# A nanobody against a helical face of shikimate kinase

This site on shikimate kinase from Candidatus Lambdaproteobacteria posed a problem of mixed chemistry. Its helices and loops set hydrophobic side chains beside charged ones, so a binder had to cover greasy surface without leaving polar groups stripped of water and unpaired. The structures and outcomes described here were all computed, and none came from a binding experiment.

Target sequence: MNVVLVGFMASGKSSVGKRVARRLGYSFLDTDHFIEAELGCTISEIFAIQGEPYFRMLETRLLQNLPRLENHVIATGGGIVTTPGNMELLKRIGVVVFLNAEREDIISRLERDTRRPMVQGGDLRERVTTLLDKRLPLYREADVIVNTAGCSVNQTASEVLRQVARRLPELPLHATSRGARTRRGTRTDAAAPAESP

Starting nanobody (VHH) sequence: QVQLVESGGGLVQPGGSLRLSCAASGFTLSDRVNSWVRQAPGEGFEWVSSINIGGRTYDGDSAKGRFTTSRDDAKNTLYLQMSNLQPEDTGVYYCATNEPRGYYLSEPSWGQGTQVTVSS

Here is the predicted structure of the unmutated complex.
Amino acid sequence: MNVVLVGFMASGKSSVGKRVARRLGYSFLDTDHFIEAELGCTISEIFAIQGEPYFRMLETRLLQNLPRLENHVIATGGGIVTTPGNMELLKRIGVVVFLNAEREDIISRLERDTRRPMVQGGDLRERVTTLLDKRLPLYREADVIVNTAGCSVNQTASEVLRQVARRLPELPLHATSRGARTRRGTRTDAAAPAESP
Amino acid sequence: QVQLVESGGGLVQPGGSLRLSCAASGFTLSDRVNSWVRQAPGEGFEWVSSINIGGRTYDGDSAKGRFTTSRDDAKNTLYLQMSNLQPEDTGVYYCATNEPRGYYLSEPSWGQGTQVTVSS
């Protein structure tokens, strides 16, 4: 069985996903990094050279090969759900969990991320709001929704484990019965990875 | 407002040719990456080709050797010249483009599509 994380860019899919994978003894895969490694270039370069429709095709091709994986936590790009049919593919791969981050948290993380020059400037809030509102109905088709507001990465990972425990028959019970809980935790390892929008 | 309007589709016999056009308004095509995408009945989207800001073209496997993508900057129009069409090329053909500054925080703008039918 696999756990699949979906959600907007900067929603914590990689950070939470790595924590969930460690606690389950599962392997971790990031679809964006896999595509980058396979092509030998960044997603930014793919978008600038061949365009977004080409990249979305690569995402779907990858998803068609992933159902053979076992015991993985898979973090996906923020736009993977926008392609018709991809949510169905994701559900065949594993339990799909939407990490529902607050818009203000997403904006705050993107403002601090200097590795993405396209997110700099005064229209960031408007762009995030417009795009998130369009995608939210698609994310909500996931099997499980986990709200991240007020939660540390560890608390979010514990909630993911709790929610998926009912769906994963071999899930270790001790991985789900304990969680670090803080009301306002500082994310010390929440580096924003290179993610597709 | 960004608008894309495809035209030039129709019914052709196998081995035939068509030229698709995509007229753009509200923005300049040459400031963006422009793409042709198609959808066969009951199938997902397939990337056909792209042309970048510098005018260099990139073709998908289905297009190599048969289709030529070009752009007329004076007319602000994207073209797809298709030759040696086969029944499997049947579908709705769309042009798409992204806002230059918003590649990471935007979605492509799409036209309404033009139907291409290849049948004997």

Residues are numbered sequentially along each chain, without an antibody numbering scheme. In the starting model, the binder's framework and CDR2 lay against target I49, Q50, P53, Y54 and M57, while CDR3 reached toward target M9, M118 and the helix bearing R127. Each candidate was made from the best design so far, called the reference, and compared with it. All mutations were in the binder.

## CDR2 and the flanks of CDR3

The first candidate, S50I in CDR2, gave a large predicted loss. The serine had rested against target Q50 and hydrogen-bonded to its backbone. Isoleucine is bulkier and has no hydroxyl, which probably spoiled that close polar fit, and the complex could not be modelled with confidence.

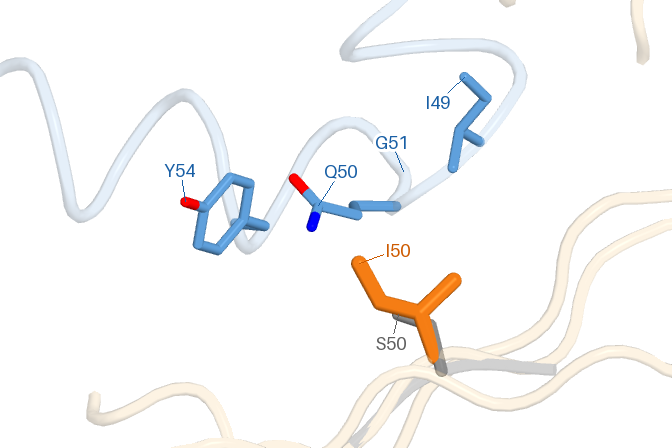
S50I overlaid on the reference pose near target I49, Q50, G51 and Y54, with the old side chain gray, the new one orange and target residues blue. Here and below, any dashes link polar atoms that lie close in one sampled model; a bond that most other predictions lack is treated as absent in the text.

R101L+E107D, both in CDR3, produced a predicted loss. Binder position 101 only grazed the target with either residue. E107 had lain against target L131 and formed a salt bridge with R135. The shorter aspartate kept the bridge but left L131 and sat near the like charge of target E52, while binder L105 lost contact with V119. Repulsion and poorer packing were plausible causes, although the two mutations were not tested separately.

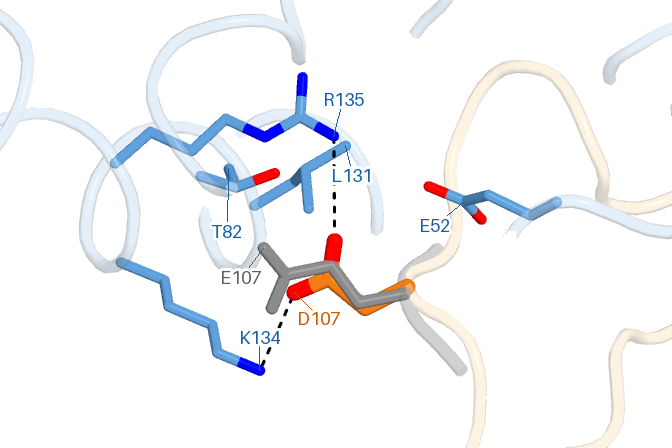
E107D among target E52, T82, L131, K134 and R135.

A predicted loss also followed N98K, near the start of CDR3. The asparagine had hydrogen-bonded to target E52. Lysine might seem a natural partner for a glutamate, but no reliable pose emerged, suggesting that a long cation fitted this spot less well than a neutral amide.

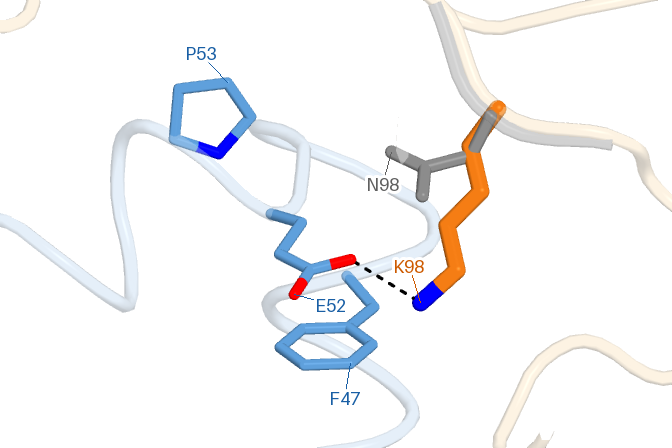
N98K beside target F47, E52 and P53.

Y58T in CDR2 brought a predicted gain and became the reference. The tyrosine had touched target I49 and Q50, whereas threonine touched only Q50. Meanwhile, binder N98 traded its hydrogen bond to E52 for one to the backbone of target F47 and settled against G51 and E52. Removing the ring may have let the binder seat better, since the local contacts alone did not explain the gain.

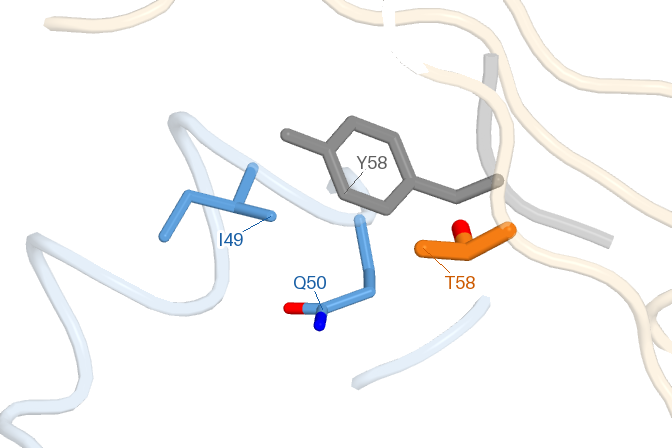
Y58T next to target I49 and Q50.

## The far side of CDR3 and the CDR2 edge

With E107Y, the outcome was a predicted loss. In the new reference, E107 lay against target L131 and K134, and its salt bridge was now with K134. Tyrosine preserved the L131 contact but could not pair with the lysine's charge, a likely cost. Elsewhere, the backbone of binder L105 gained a hydrogen bond to target R127, and binder Y104 lost one to S44.

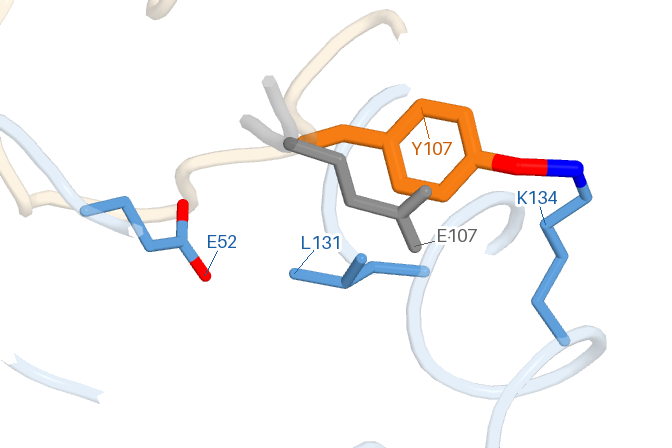
E107Y with target E52, L131 and K134.

L105S in CDR3 likewise led to a predicted loss. The leucine had nestled among target F8, M9, R127 and V128, whereas the small, polar serine made no lasting contact. Binder N98 also lost its interactions with F47, G51 and E52, which suggested that the leucine helped hold the whole loop in place.

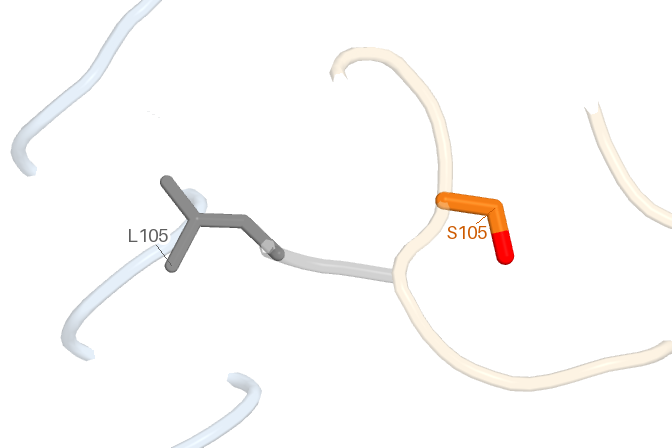
L105S, with the old binder overlaid on the new pose and no target residue near enough to draw.

The CDR2 mutation N52I came out as a predicted loss. The asparagine had only brushed target A48 and I49, and isoleucine made firmer contact with I49. In CDR3, the L105 backbone and S106 gained hydrogen bonds to target R127 and E52, respectively, while Y104 lost its bond to S44. These mostly added contacts offered no clear reason for the result.

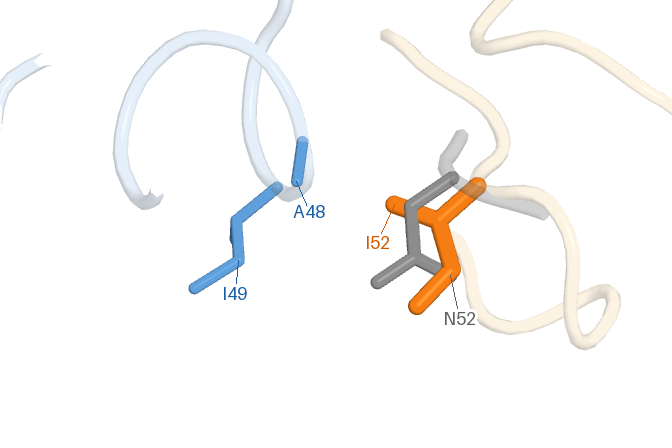
N52I beside target A48 and I49.

S50V resulted in a large predicted loss. Valine is smaller than isoleucine, but it too is branched and cannot replace the serine's hydrogen bond to the target Q50 backbone. Again the model found no dependable pose.

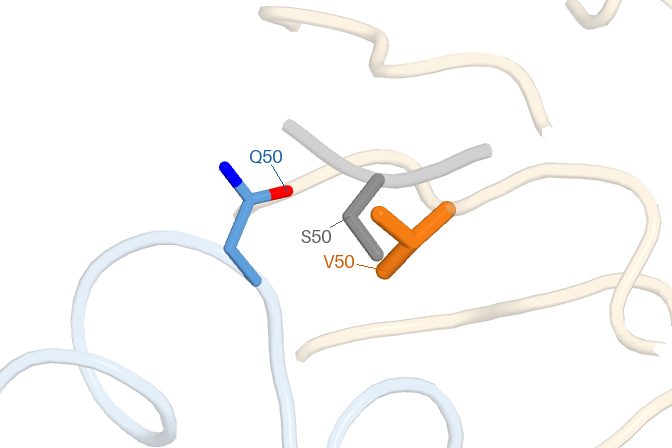
S50V next to target Q50.

For E107H, the predicted loss was large. Histidine is mostly neutral and could not reproduce the glutamate's salt bridge with target K134, and its placement against the target remained uncertain. Taken with the aspartate and tyrosine candidates, this suggested that the position needed both negative charge and enough reach.

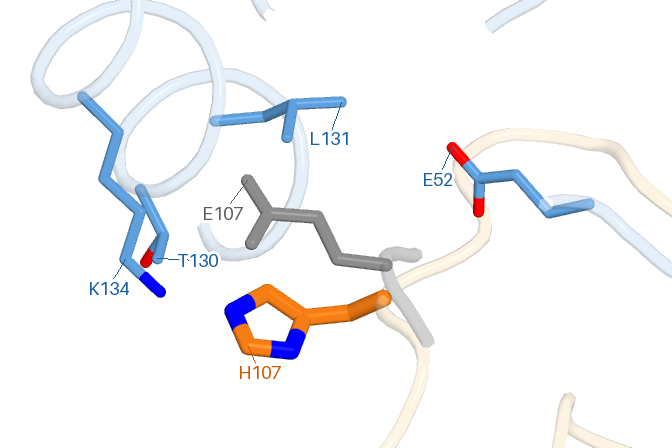
E107H among target E52, T130, L131 and K134.

## The middle of CDR3 and the CDR2 contacts

Y104W in CDR3 left the prediction essentially unchanged, and the reference was kept. Tyrosine had contacted target M9, R116 and P117 and hydrogen-bonded to S44, while tryptophan lay against M118 instead. Binder N98 moved away from F47 and G51 and regained its hydrogen bond to E52. One aromatic arrangement apparently served about as well as the other.

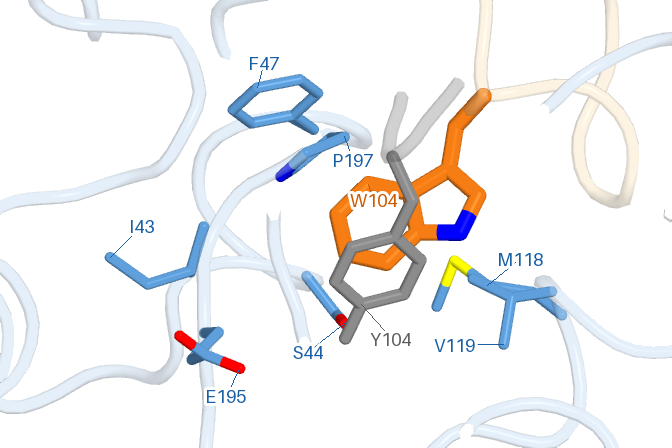
Y104W, with the old binder overlaid on the new pose, near target I43, S44, F47, M118, V119, E195 and P197.

A large predicted loss came with S50L. Leucine branches farther from the backbone than valine or isoleucine, yet it also yielded no trustworthy pose. The shape of the branch therefore seemed to matter less than the added bulk or the missing hydrogen bond to target Q50.

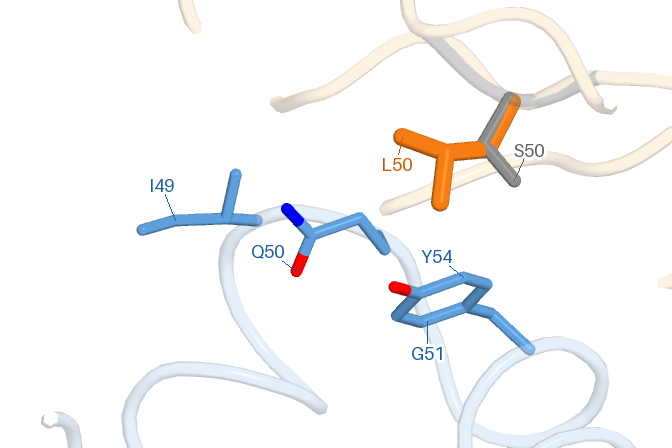
S50L overlaid on the reference pose near target I49, Q50, G51 and Y54.

L105K caused a large predicted loss. It put a positive charge where leucine had met the hydrophobic target residues F8, M9 and V128, right beside the positive R127. No convincing pose was found. Both serine and lysine thus pointed to a need for a nonpolar side chain here.

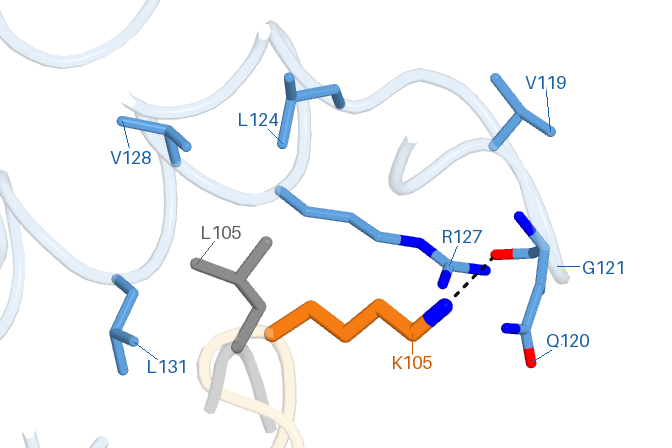
L105K among target V119, Q120, G121, L124, R127, V128 and L131.

N52S registered neither a predicted gain nor a loss, and it was not carried forward. Like the asparagine, serine only skimmed target I49, although binder N98 lost its bond to the F47 backbone. This peripheral position appeared to accept a small polar residue more readily than isoleucine.

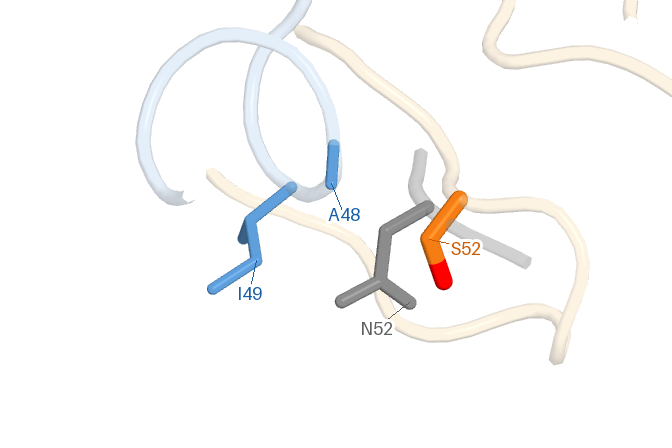
N52S beside target A48 and I49.

## Around target R127 and the F47 to E52 stretch

The CDR3 mutation S106Y yielded a predicted gain and joined Y58T in the reference. Serine had made only glancing contact with target E52. Tyrosine lay against target R127 and hydrogen-bonded to it, and an aromatic ring is well suited to an arginine's long chain and flat, charged end. Binder Y104 lost its hydrogen bond to S44, so that bond was evidently dispensable.

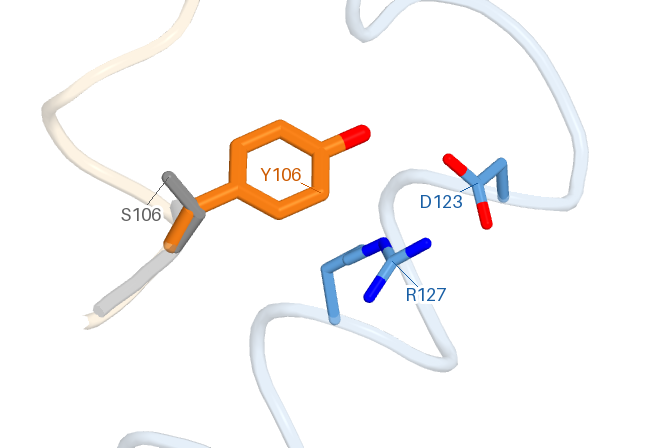
S106Y with target D123 and R127.

N98R ended in a large predicted loss. In this reference, the asparagine hydrogen-bonded to the backbones of target F47 and E52 and fitted against G51 and E52. Arginine, like lysine earlier, left the pose unresolved. A long, charged side chain probably could not be accommodated so near the target backbone.

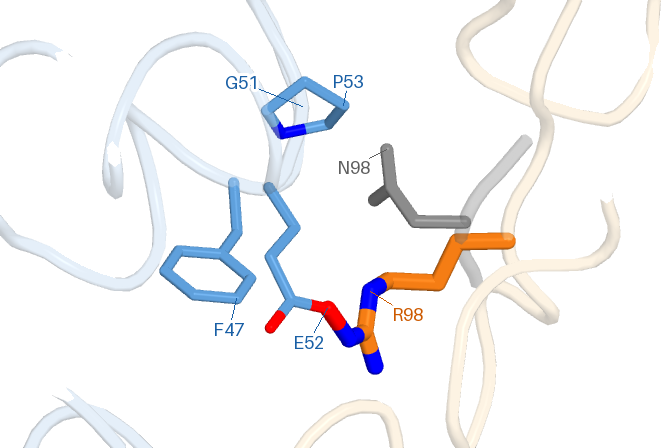
N98R near target F47, G51, E52 and P53.

G102Y+Y103N in CDR3 made no appreciable predicted difference, so the reference stood. Binder G102 had scarcely reached target M118, while Y103 had covered S44 and F47. Afterward, Y102 covered I43, S44 and F47, N103 merely brushed P117, M118 and V119, and binder Y104 picked up target L110. The new ring seemed to take over the old one's job.

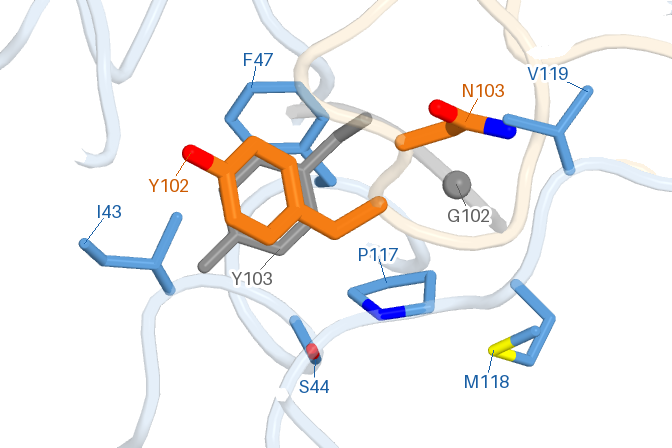
G102Y+Y103N, with the old binder overlaid on the new pose, near target I43, S44, F47, P117, M118 and V119.

S50I, now tried alongside Y58T and S106Y, again gave a large predicted loss. The serine's hydrogen bond to the target Q50 backbone was still present in the reference, and isoleucine once more produced no credible pose. The changes elsewhere had apparently not relaxed this requirement.

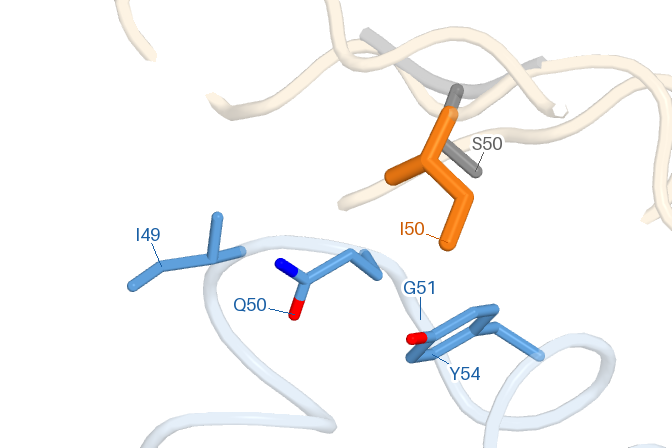
S50I overlaid on the updated reference pose near target I49, Q50, G51 and Y54.

N98Q+E99D in CDR3 delivered a predicted gain and became the reference. Glutamine gave up the asparagine's bond to the target F47 backbone and hydrogen-bonded to both the backbone and the side chain of E52. Binder position 99 had no persistent contact with either acid, although E99 had paired with target R127 in the starting model. Binder N52 gained contact with I49, while V33 left G51 and L105 left M9. A longer, still neutral amide may have suited E52, but neither mutation was tested alone.

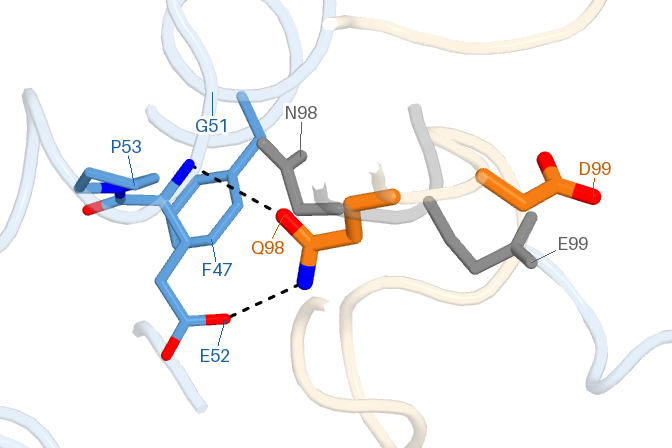
N98Q+E99D near target F47, G51, E52 and P53.

## The whole interface

The best design carried Y58T+N98Q+E99D+S106Y. It showed a large predicted gain over the start, and its interface was modelled with confidence.

Final nanobody sequence: QVQLVESGGGLVQPGGSLRLSCAASGFTLSDRVNSWVRQAPGEGFEWVSSINIGGRTTDGDSAKGRFTTSRDDAKNTLYLQMSNLQPEDTGVYYCATQDPRGYYLYEPSWGQGTQVTVSS

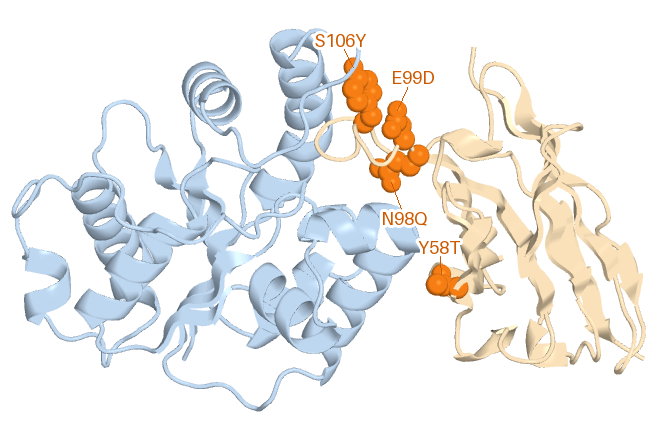
The final complex, with the target pale blue, the binder pale orange and the side chains that differ from the start as orange spheres.

Along the target's F47 to M57 stretch, the predictions favored small or neutral polar side chains near the backbone: serine at binder position 50, an amide at 98 facing E52, and threonine over tyrosine at 58. Binder V37, W47 and W110 supplied hydrophobic cover for target P53, though they were never varied.

Across the rest of CDR3, the predictions favored an aromatic ring over target S44 and F47, from binder position 102 or 103, and tolerated either tyrosine or tryptophan at 104. They favored leucine at 105 against target V119, R127 and V128, tyrosine at 106 against R127, and glutamate at 107 reaching L131 and K134. The changes to avoid, according to the predictions, were branched hydrophobic residues at binder positions 50 and 52, long cations at 98, polar or charged residues at 105, and removal of the negative charge at 107.